The target was a bacterial toxin of the RelE/ParE family, part of a type II toxin-antitoxin system. Its binding site spanned an N-terminal strand and the neighbouring helices, and the binder was an antibody Fv.

Target sequence: MAYKIEWDIRAYRELKEINNKDAVRILNAVNKLYKQPYVSGEPLEGKFKGKYRMRVGDYRVIYWVKEDEKTVYIISVGHRKDIYR

Starting design: VH: QVQLQESGPGLVKPSETLSLTCTVSGGSVSNEDWSWIRQPPGKGLEWIGYISYDGKQNYNPSLKSRVTISVDTAKNQFSLNLNSVTAADTAVYYCARDFRFYLSRGGPIIFADVWGQGTPVTVSS VL: DIVMTQSPLSLPVTPGEPASMSCRSSQSLVYYDGPNNPDWYLQKPGQSPQLLIYLMFLIYSGVSDRFSGSGSGTNFTLKISRVEAEDVGVYYCMQSLNDPITFGPGTKVDIK

The predicted pose of the binder on its target:
């Protein structure tokens, strides 16, 4: 097993505000990060440097890979236009 | 899709060890979390324990001294051993695949998304 | 241990009408930052349990959107917007917030 997937409680709350169908799609996509978190998403720049973004339809997942703990931390989930607020 | 099938003896004598095996098909036993759950006749469900993808085990405290869950990657199976059984251990035994969800500042949230069909076990002389 | 209770234990229903059942936990299932499970399972007659609702609100893949879960703290509800004959069986709530994982005693749903 490569990586543990851990959700920030705020990201979980954001997931709860998304319609069920899209929330399930996001959850399933995020769960697959355990294998290849550096390949499945793209690195971010600027104030989000060191974090990654994964796209799921119109939604974006922001995450951090903590390599020394073998953990992918899910920081936020949201619609593409809302996630950078 | 992942399918699970329990196998093992339907009758076990008191004081002996109950040994059950769950065969995984349509997927790999590796890199997943696995549970055993039981249901005594006419009663509700009882979570026996689980083994996580990294090999860590978590057992119901009422059974912890008697139970072991293990994985055999070569056979694509996971197993339950329950020592020193009594009539109270008579139940239908289910194996299940757990969906893992970890929240910060808390332990894992486990829920069983794929179930075997169940295997009845009677503990009797 | 967290004790889960359910009411009613027996729920006669009429197809086409809504139905509702409750689950209660002996301790809060809320993390300091927000709410958490229970999950809901259905065991149809002669079958193994199947996951319906997880993380309190998410409908599992292949499960009808007639089902919904809600609640807070120690009091939780599963609703069926329009009952169908295939909905008969025993509904269990389950928490995994604290070890050991515990189930409620079940609500048996039968056609009237």
């Amino acid at each position: 097993m490569a990586y543990k997937i851990e959700w920030d409680i705020r990201a979980y709350r954001e997931l709860k505000e998304i319609n069920n169908k899209d929330a399930v799609r996001i959850l399933n996509a995020v769960n697959k990060l355990y294998k290849q978190p550096y390949v499945s998403g793209e690195p971010l720049e600027g104030k989000f440097k060191g974090k990654y973004r994964m796209r799921v339809g119109d939604y974006r997942v922001i995450y951090w890979v903590k390599e020394d703990e073998k953990t992918v931390y899910i920081i936020s989930v949201g619609h593409r236009k809302d996630i950078y607020r | 899709q992942v399918q699970l099938q329990e196998s093992g003896p339907g009758l076990v004598k008191p004081s002996e060890t109950l040994s059950l095996t769950c065969t995984v098909s349509g997927g790999s036993v590796s890199n997943e979390d696995w549970s055993w759950i039981r249901q005594p006749p006419g009663k509700g469900l009882e979570w026996i324990g689980y083994i996580s993808y990294d090999g860590k085990q978590n057992y119901n405290p009422s059974l912890k001294s008697r139970v072991t869950i293990s994985v055999d990657t070569a056979k694509n199976q996971f197993s339950l051993n329950l020592n020193s059984v009594t009539a109270a251990d008579t139940a239908v035994y289910y194996c299940a695949r757990d969906f893992r969800f970890y929240l910060s500042r808390g332990g894992p949230i486990i829920f069983a998304d794929v179930w075997g069909q169940g295997t009845p076990v009677t503990v009797s002389s | 241990d967290i004790v889960m209770t359910q009411s009613p234990l027996s729920l006669p229903v009429t197809p086409g009408e809504p139905a509702s059942m409750s689950c209660r936990s002996s301790q809060s299932l809320v993390y300091y930052d927000g709410p958490n499970n229970p999950d809901w399972y259905l065991q149809k007659p002669g079958q193994s349990p199947q996951l319906l609702i997880y993380l309190m609100f998410l409908i599992y893949s292949g499960v009808s959107d007639r089902f919904s879960g809600s609640g807070s703290g120690t009091n939780f509800t599963l609703k069926i917007s329009r009952v169908e004959a295939e909905d008969v069986g025993v509904y269990y709530c389950m928490q995994s917030l604290n070890d050991p994982i515990t189930f409620g005693p079940g609500t048996k749903v039968d056609i009237k």

All the structures and binding changes here were predicted by computer, and none was measured. Numbering runs sequentially along each chain, not by an antibody scheme. Binder residues carry VH or VL, and all others belong to the target.

At the start, CDR-H3 lay along the target strand, with VH Tyr102 and VH Ser104 making backbone hydrogen bonds to Trp7. The VL loops met the helical surface around Tyr12, Arg13 and Asn20. This design served as the first lead.

## Mutant 1

The first mutant combined VH Y102F + VH L103K + VH S104K + VL D33N, and predicted binding was weaker. It could not be placed reliably on the target. VH Leu103 had rested against Ile9 and Tyr12, a greasy surface that probably suited lysine poorly, though any of the substitutions could have contributed.

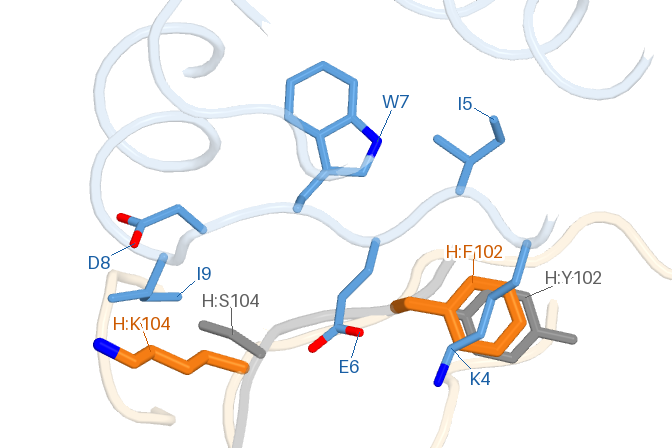
VH Y102F + VH S104K overlaid on the earlier pose beside target Lys4 to Ile9, with old side chains gray, new ones orange and target residues blue. Each close-up shows one of several predicted models, with close polar atoms joined by dashes; some don't hold up in repeat predictions, and the text doesn't count them.

## Mutant 2

VH N31L + VH Y102W + VL I59R had a negative predicted effect. VH Tyr102 had covered Lys4, Ile5 and Glu6, while VL Ile59 had contacted Asn20. Both replacements were bulkier, but without a dependable structure the cause stayed open.

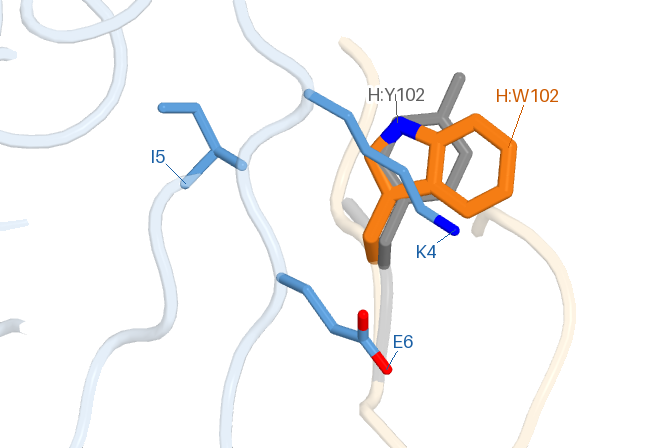
VH Y102W beside target Lys4, Ile5 and Glu6.

## Mutant 3

With only VH N31L + VH Y102W, predicted binding was again weaker than for the current lead, so the VL arginine was not needed for a loss. The pose remained uncertain. Since VH Asn31 had only grazed Tyr34, the larger ring against the strand seemed the likelier cause.

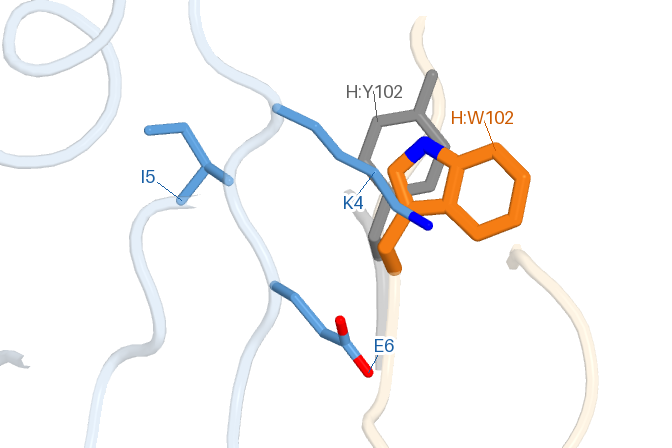
VH Y102W along the target strand from Lys4 to Glu6.

## Mutant 4

In CDR-L2, VL M56R + VL L58F weakened predicted binding. VL Met56 had made no lasting contact, and VL Leu58 had brushed Asn20, Ala23, Val24 and Leu27. A rigid ring may have crowded that helix, or the new charge disturbed the loop, but no trustworthy pose emerged to settle it.

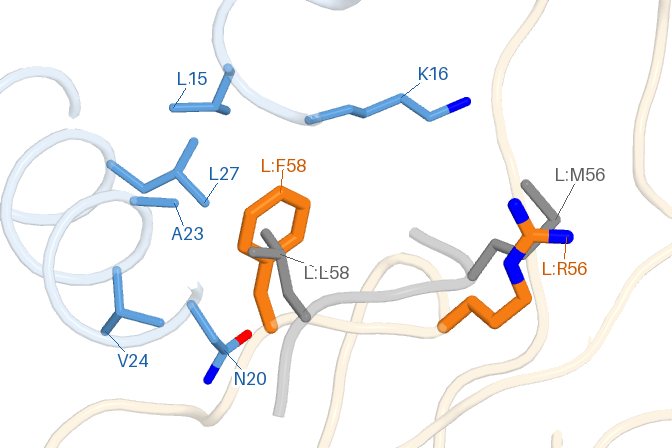
VL M56R + VL L58F near target Asn20, Ala23, Val24 and Leu27.

## Mutant 5

The predicted effect of VH F101I + VH S104F + VL F57Y was negative. VH Phe101 had nestled among Trp7, Tyr12 and Leu27, a hydrophobic cluster that the smaller isoleucine might fill less well. The new contacts were unresolved, however, and both other positions had also touched the target.

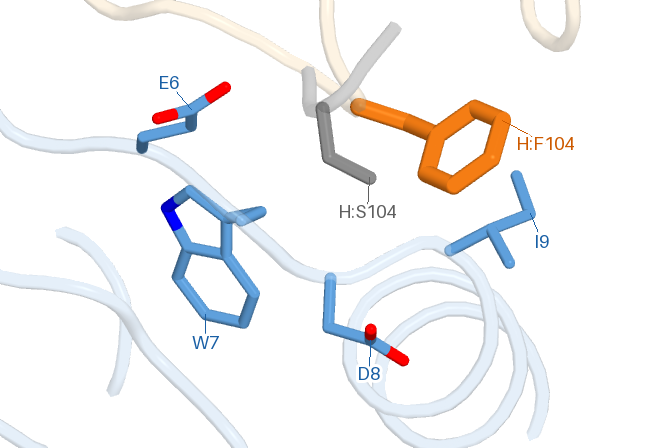
VH S104F beside target Glu6, Trp7, Asp8 and Ile9.

## Mutant 6

VH R100Y + VH S104H + VL Y54F left predicted binding about the same. VH His104 hydrogen-bonded to Glu6 and reached Tyr73, VH Tyr100 skimmed the strand, and VL Phe54 kept the Leu27 contact without a hydroxyl. Elsewhere, a salt bridge to Arg13 appeared while VL backbone hydrogen bonds were lost, perhaps cancelling the gains. The current lead stayed.

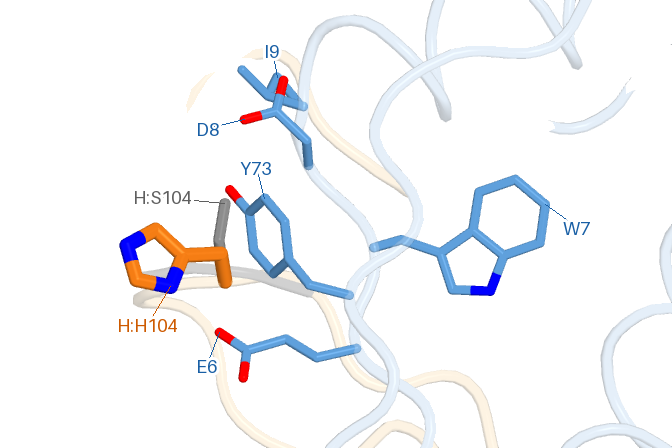
VH S104H with target Glu6, Trp7 and Tyr73.

## Mutant 7

For VH F99V + VH L103M + VL Y54F, the predicted effect was neutral, and nothing was kept. VH Met103 covered Ile9 and Tyr12 as leucine had, consistent with their similar hydrophobic character. VH Val99 gave up the ring's contacts with Leu27 and Asn31, suggesting that these were dispensable in this combination.

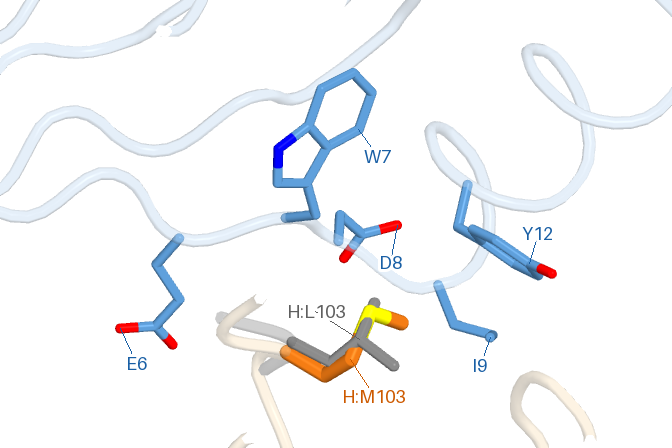
VH L103M near target Trp7, Ile9 and Tyr12.

## Mutant 8

Predicted binding hardly moved with VH N31L + VH L103I + VL D33E, so the current lead stood. VH Ile103 preserved the packing against Ile9 and Tyr12. The longer VL Glu33 formed a salt bridge with Arg13, but lost the aspartate's Ile9 contact and backbone hydrogen bond.

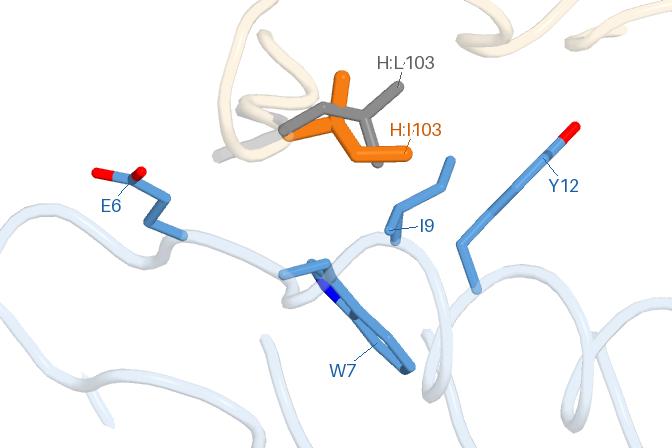
VH L103I beside target Trp7, Ile9 and Tyr12.

## Mutant 9

Pairing VH F101V + VL D33E gave weaker predicted binding, with no clear placement on the target. The glutamate had just been tolerated in other company, so suspicion fell on the valine, probably too short to span Trp7, Tyr12 and Leu27 as phenylalanine had.

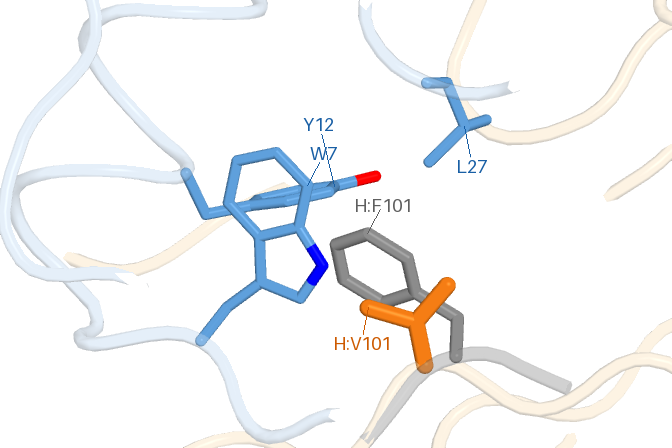
VH F101V with target Trp7, Tyr12 and Leu27.

## Mutant 10

VH Y53S + VH S104T + VL D33E gave stronger predicted binding and became the current lead. VH Thr104 kept the backbone pairing with Trp7 and added a hydrogen bond to that residue's backbone, while VH Leu103 gained packing on Trp7. Threonine's branched shape favors extended backbones and may have steadied the loop. VL Glu33 retained the backbone bond to Arg13, and VH position 53 made no steady contact either way. No substitution could be credited alone.

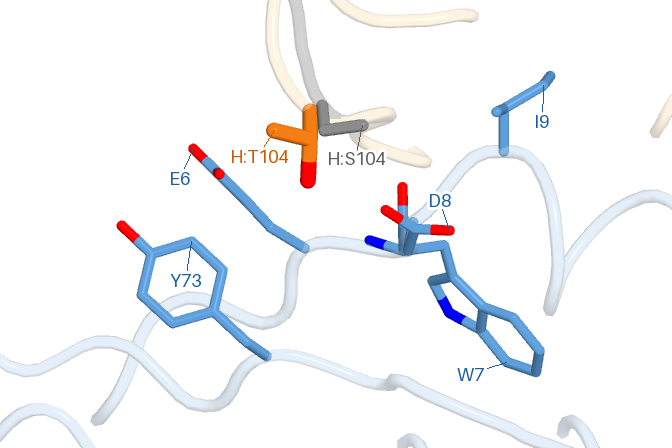
VH S104T beside target Glu6 to Ile9 and Tyr73.

## Mutant 11

On that background, VH L103D + VL L58S made predicted binding much weaker, and no reliable pose remained. VH Leu103 had lain against Trp7, Ile9 and Tyr12, and VL Leu58 against Ala23 and Val24. Small polar residues probably sacrificed both hydrophobic patches, and burying an aspartate would carry the added cost of stripping water from its charge.

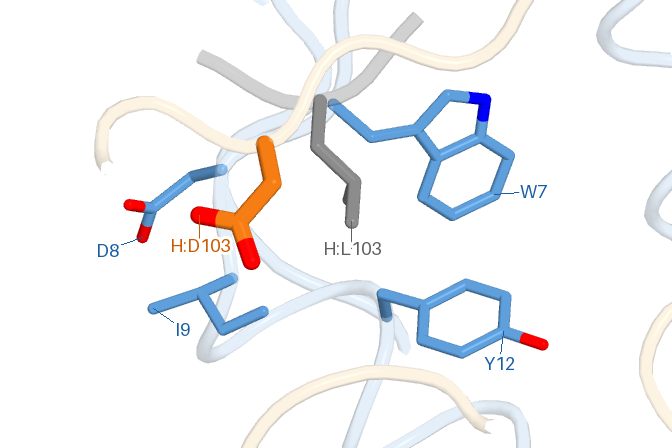
VH L103D near target Trp7, Asp8, Ile9 and Tyr12.

## Mutant 12

VL N36F + VL I59L had a negative predicted effect. VL Phe36 gained packing on Tyr12, while VL Leu59 still touched Asn20 but lost the backbone hydrogen bond. VH Thr104 also traded its added bond to Trp7 for one to Glu6. The new packing may not have repaid those changes.

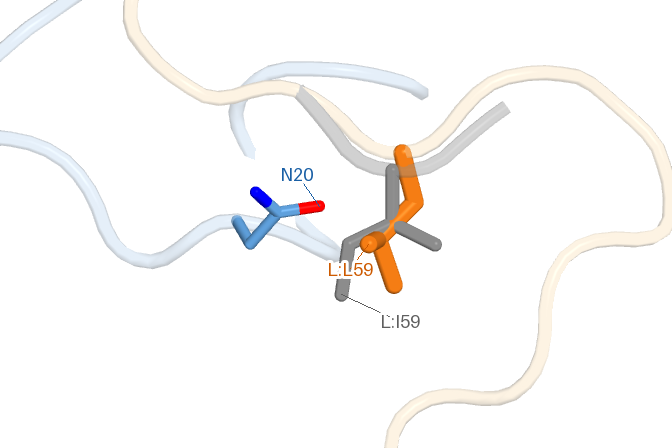
VL I59L beside target Asn20.

## Mutant 13

VH R105G + VH F111Y had a positive predicted effect, and both were carried forward. Neither original residue had held a steady contact. VH Tyr111 now hydrogen-bonded to target Asn31, presumably through its added hydroxyl, a good partner for an amide, and VL Glu33 gained a salt bridge with Arg13. VH Gly105 made no lasting contact, but may have helped the loop settle.

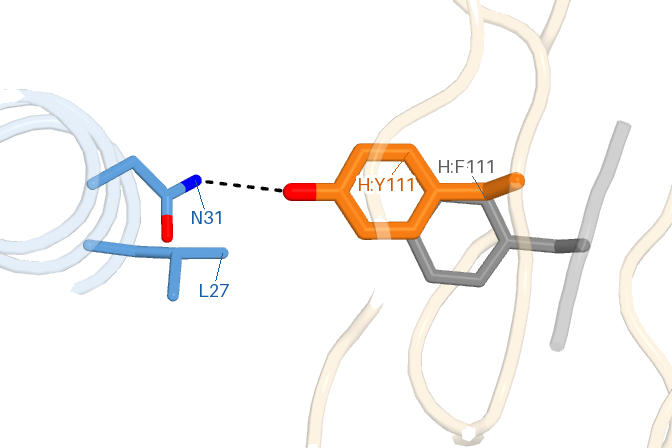
VH F111Y with target Leu27 and Asn31.

## Mutant 14

With VH E32T + VH L103V, predicted binding was essentially unchanged, and the pair was not retained. VH Thr32 lost a faint contact with Tyr34. VH Val103 no longer reached Trp7 but still covered Ile9 and Tyr12, which appeared to be that position's main job.

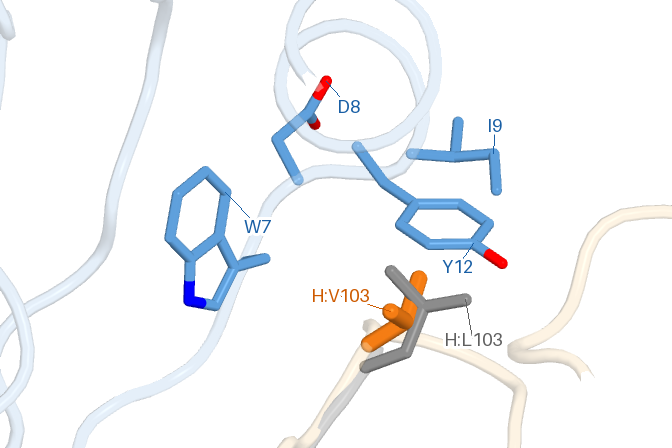
VH L103V beside target Trp7, Ile9 and Tyr12.

## Mutant 15

Next came VH N31L + VH Y102W + VH T104S, for which predicted binding was weaker. Packing actually spread, with VH Leu31 adding Lys35, VH Trp102 adding Ile5, and VH Ser104 touching Glu6 and Tyr73. However, the serine lacked threonine's extra hydrogen bonds to Glu6 and the Trp7 backbone. That loss or the bulky tryptophan could have been responsible.

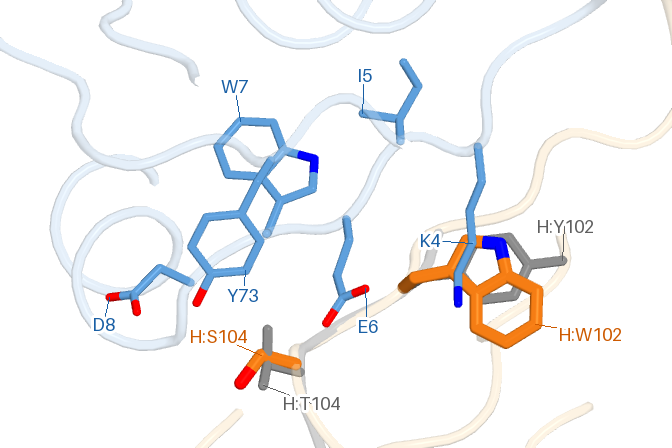
VH Y102W + VH T104S along target Lys4 to Asp8, with Tyr73.

## Mutant 16

Then came VH N31L + VH T104Y + VL Y32V + VL F57W, which strengthened predicted binding and became the current lead. VH Leu31 shifted its contact from Tyr34 to Lys35, and VL Val32 settled against Ile9, which tyrosine had only brushed. VL Trp57 stayed on Tyr12 and Lys16 and added a backbone hydrogen bond to Asn20, while VL Ser61 gained a bond to Asn28. VH Tyr104 kept just the backbone pairing with Trp7, so threonine's extra bonds were not indispensable. The benefit may have been spread over several sites.

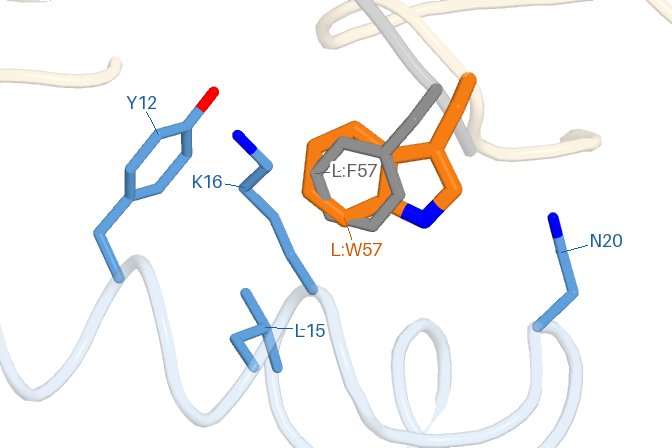
VL F57W with target Tyr12, Leu15, Lys16 and Asn20.

## Mutant 17

The predicted effect of VH F101V + VH Y102W + VL N37E was strongly negative, and the complex could not be modelled with confidence. The ring against Trp7, Tyr12 and Leu27 was removed while its neighbour on the strand grew, plausibly upsetting the centre of the interface. VL Asn37 had made no steady contact, leaving the new charge's role unexplained.

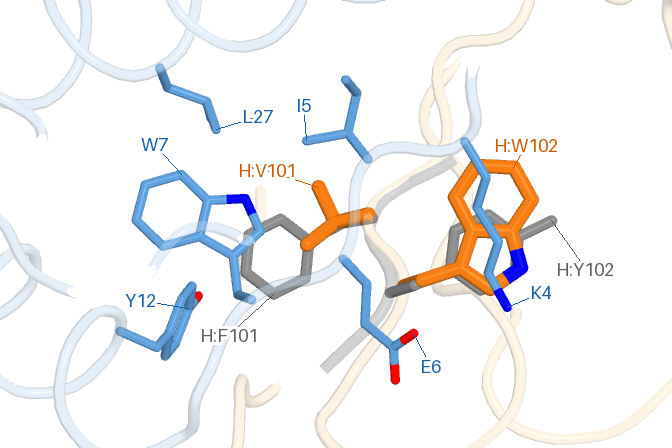
VH F101V + VH Y102W near target Lys4 to Trp7, Tyr12 and Leu27.

## The resulting design

The best design overall was mutant 16: VH: QVQLQESGPGLVKPSETLSLTCTVSGGSVSLEDWSWIRQPPGKGLEWIGYISSDGKQNYNPSLKSRVTISVDTAKNQFSLNLNSVTAADTAVYYCARDFRFYLYGGGPIIYADVWGQGTPVTVSS VL: DIVMTQSPLSLPVTPGEPASMSCRSSQSLVYVEGPNNPDWYLQKPGQSPQLLIYLMWLIYSGVSDRFSGSGSGTNFTLKISRVEAEDVGVYYCMQSLNDPITFGPGTKVDIK

Relative to the start, it carried VH N31L + VH Y53S + VH S104Y + VH R105G + VH F111Y + VL Y32V + VL D33E + VL F57W. Its predicted binding was much stronger, though confidence in the modelled interface was moderate.

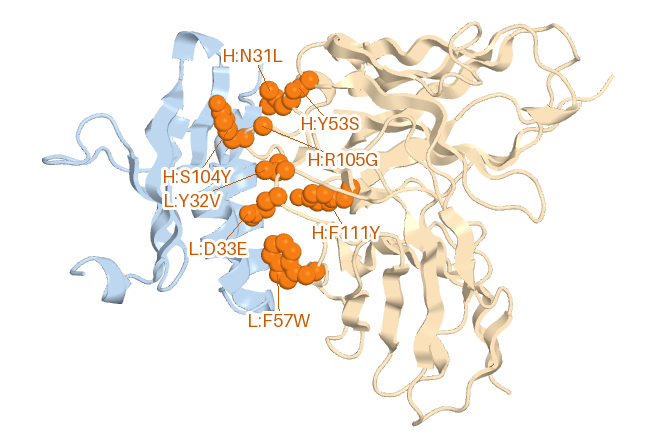
The whole final complex, with the target pale blue, the binder pale orange and side chains that differ from the start as orange spheres.

## What the target wanted

The predictions favored a CDR-H3 paired backbone to backbone with Trp7 through VH positions 102 and 104. Around that pairing, they favored VH Phe101 against Trp7, Tyr12 and Leu27, VH Tyr102 along the strand, and a hydrophobic residue at VH 103 over Ile9 and Tyr12. Leucine was retained there, with methionine, isoleucine and valine tolerated. VH 104 kept its backbone bond with quite different side chains, and both threonine and tyrosine appeared in improved leads.

At the rim, the favored design offered VH Tyr111 to target Asn31, the acidic VL Glu33 to Arg13, the compact VL Val32 to Ile9, and the broad VL Trp57 to Tyr12 and Lys16. It also kept VL Leu58 on Val24 and the VL Ile59 backbone bond to Asn20.

The predictions argued against charge at VH 103, smaller aliphatic residues at VH 101, tryptophan at VH 102, and the replacements tried at VL 58 and VL 59. Because substitutions always came in groups, each of these preferences remained an inference. Extra packing alone did not ensure stronger predicted binding, and the favored designs preserved the hydrophobic centre while adding hydrogen bonds around it.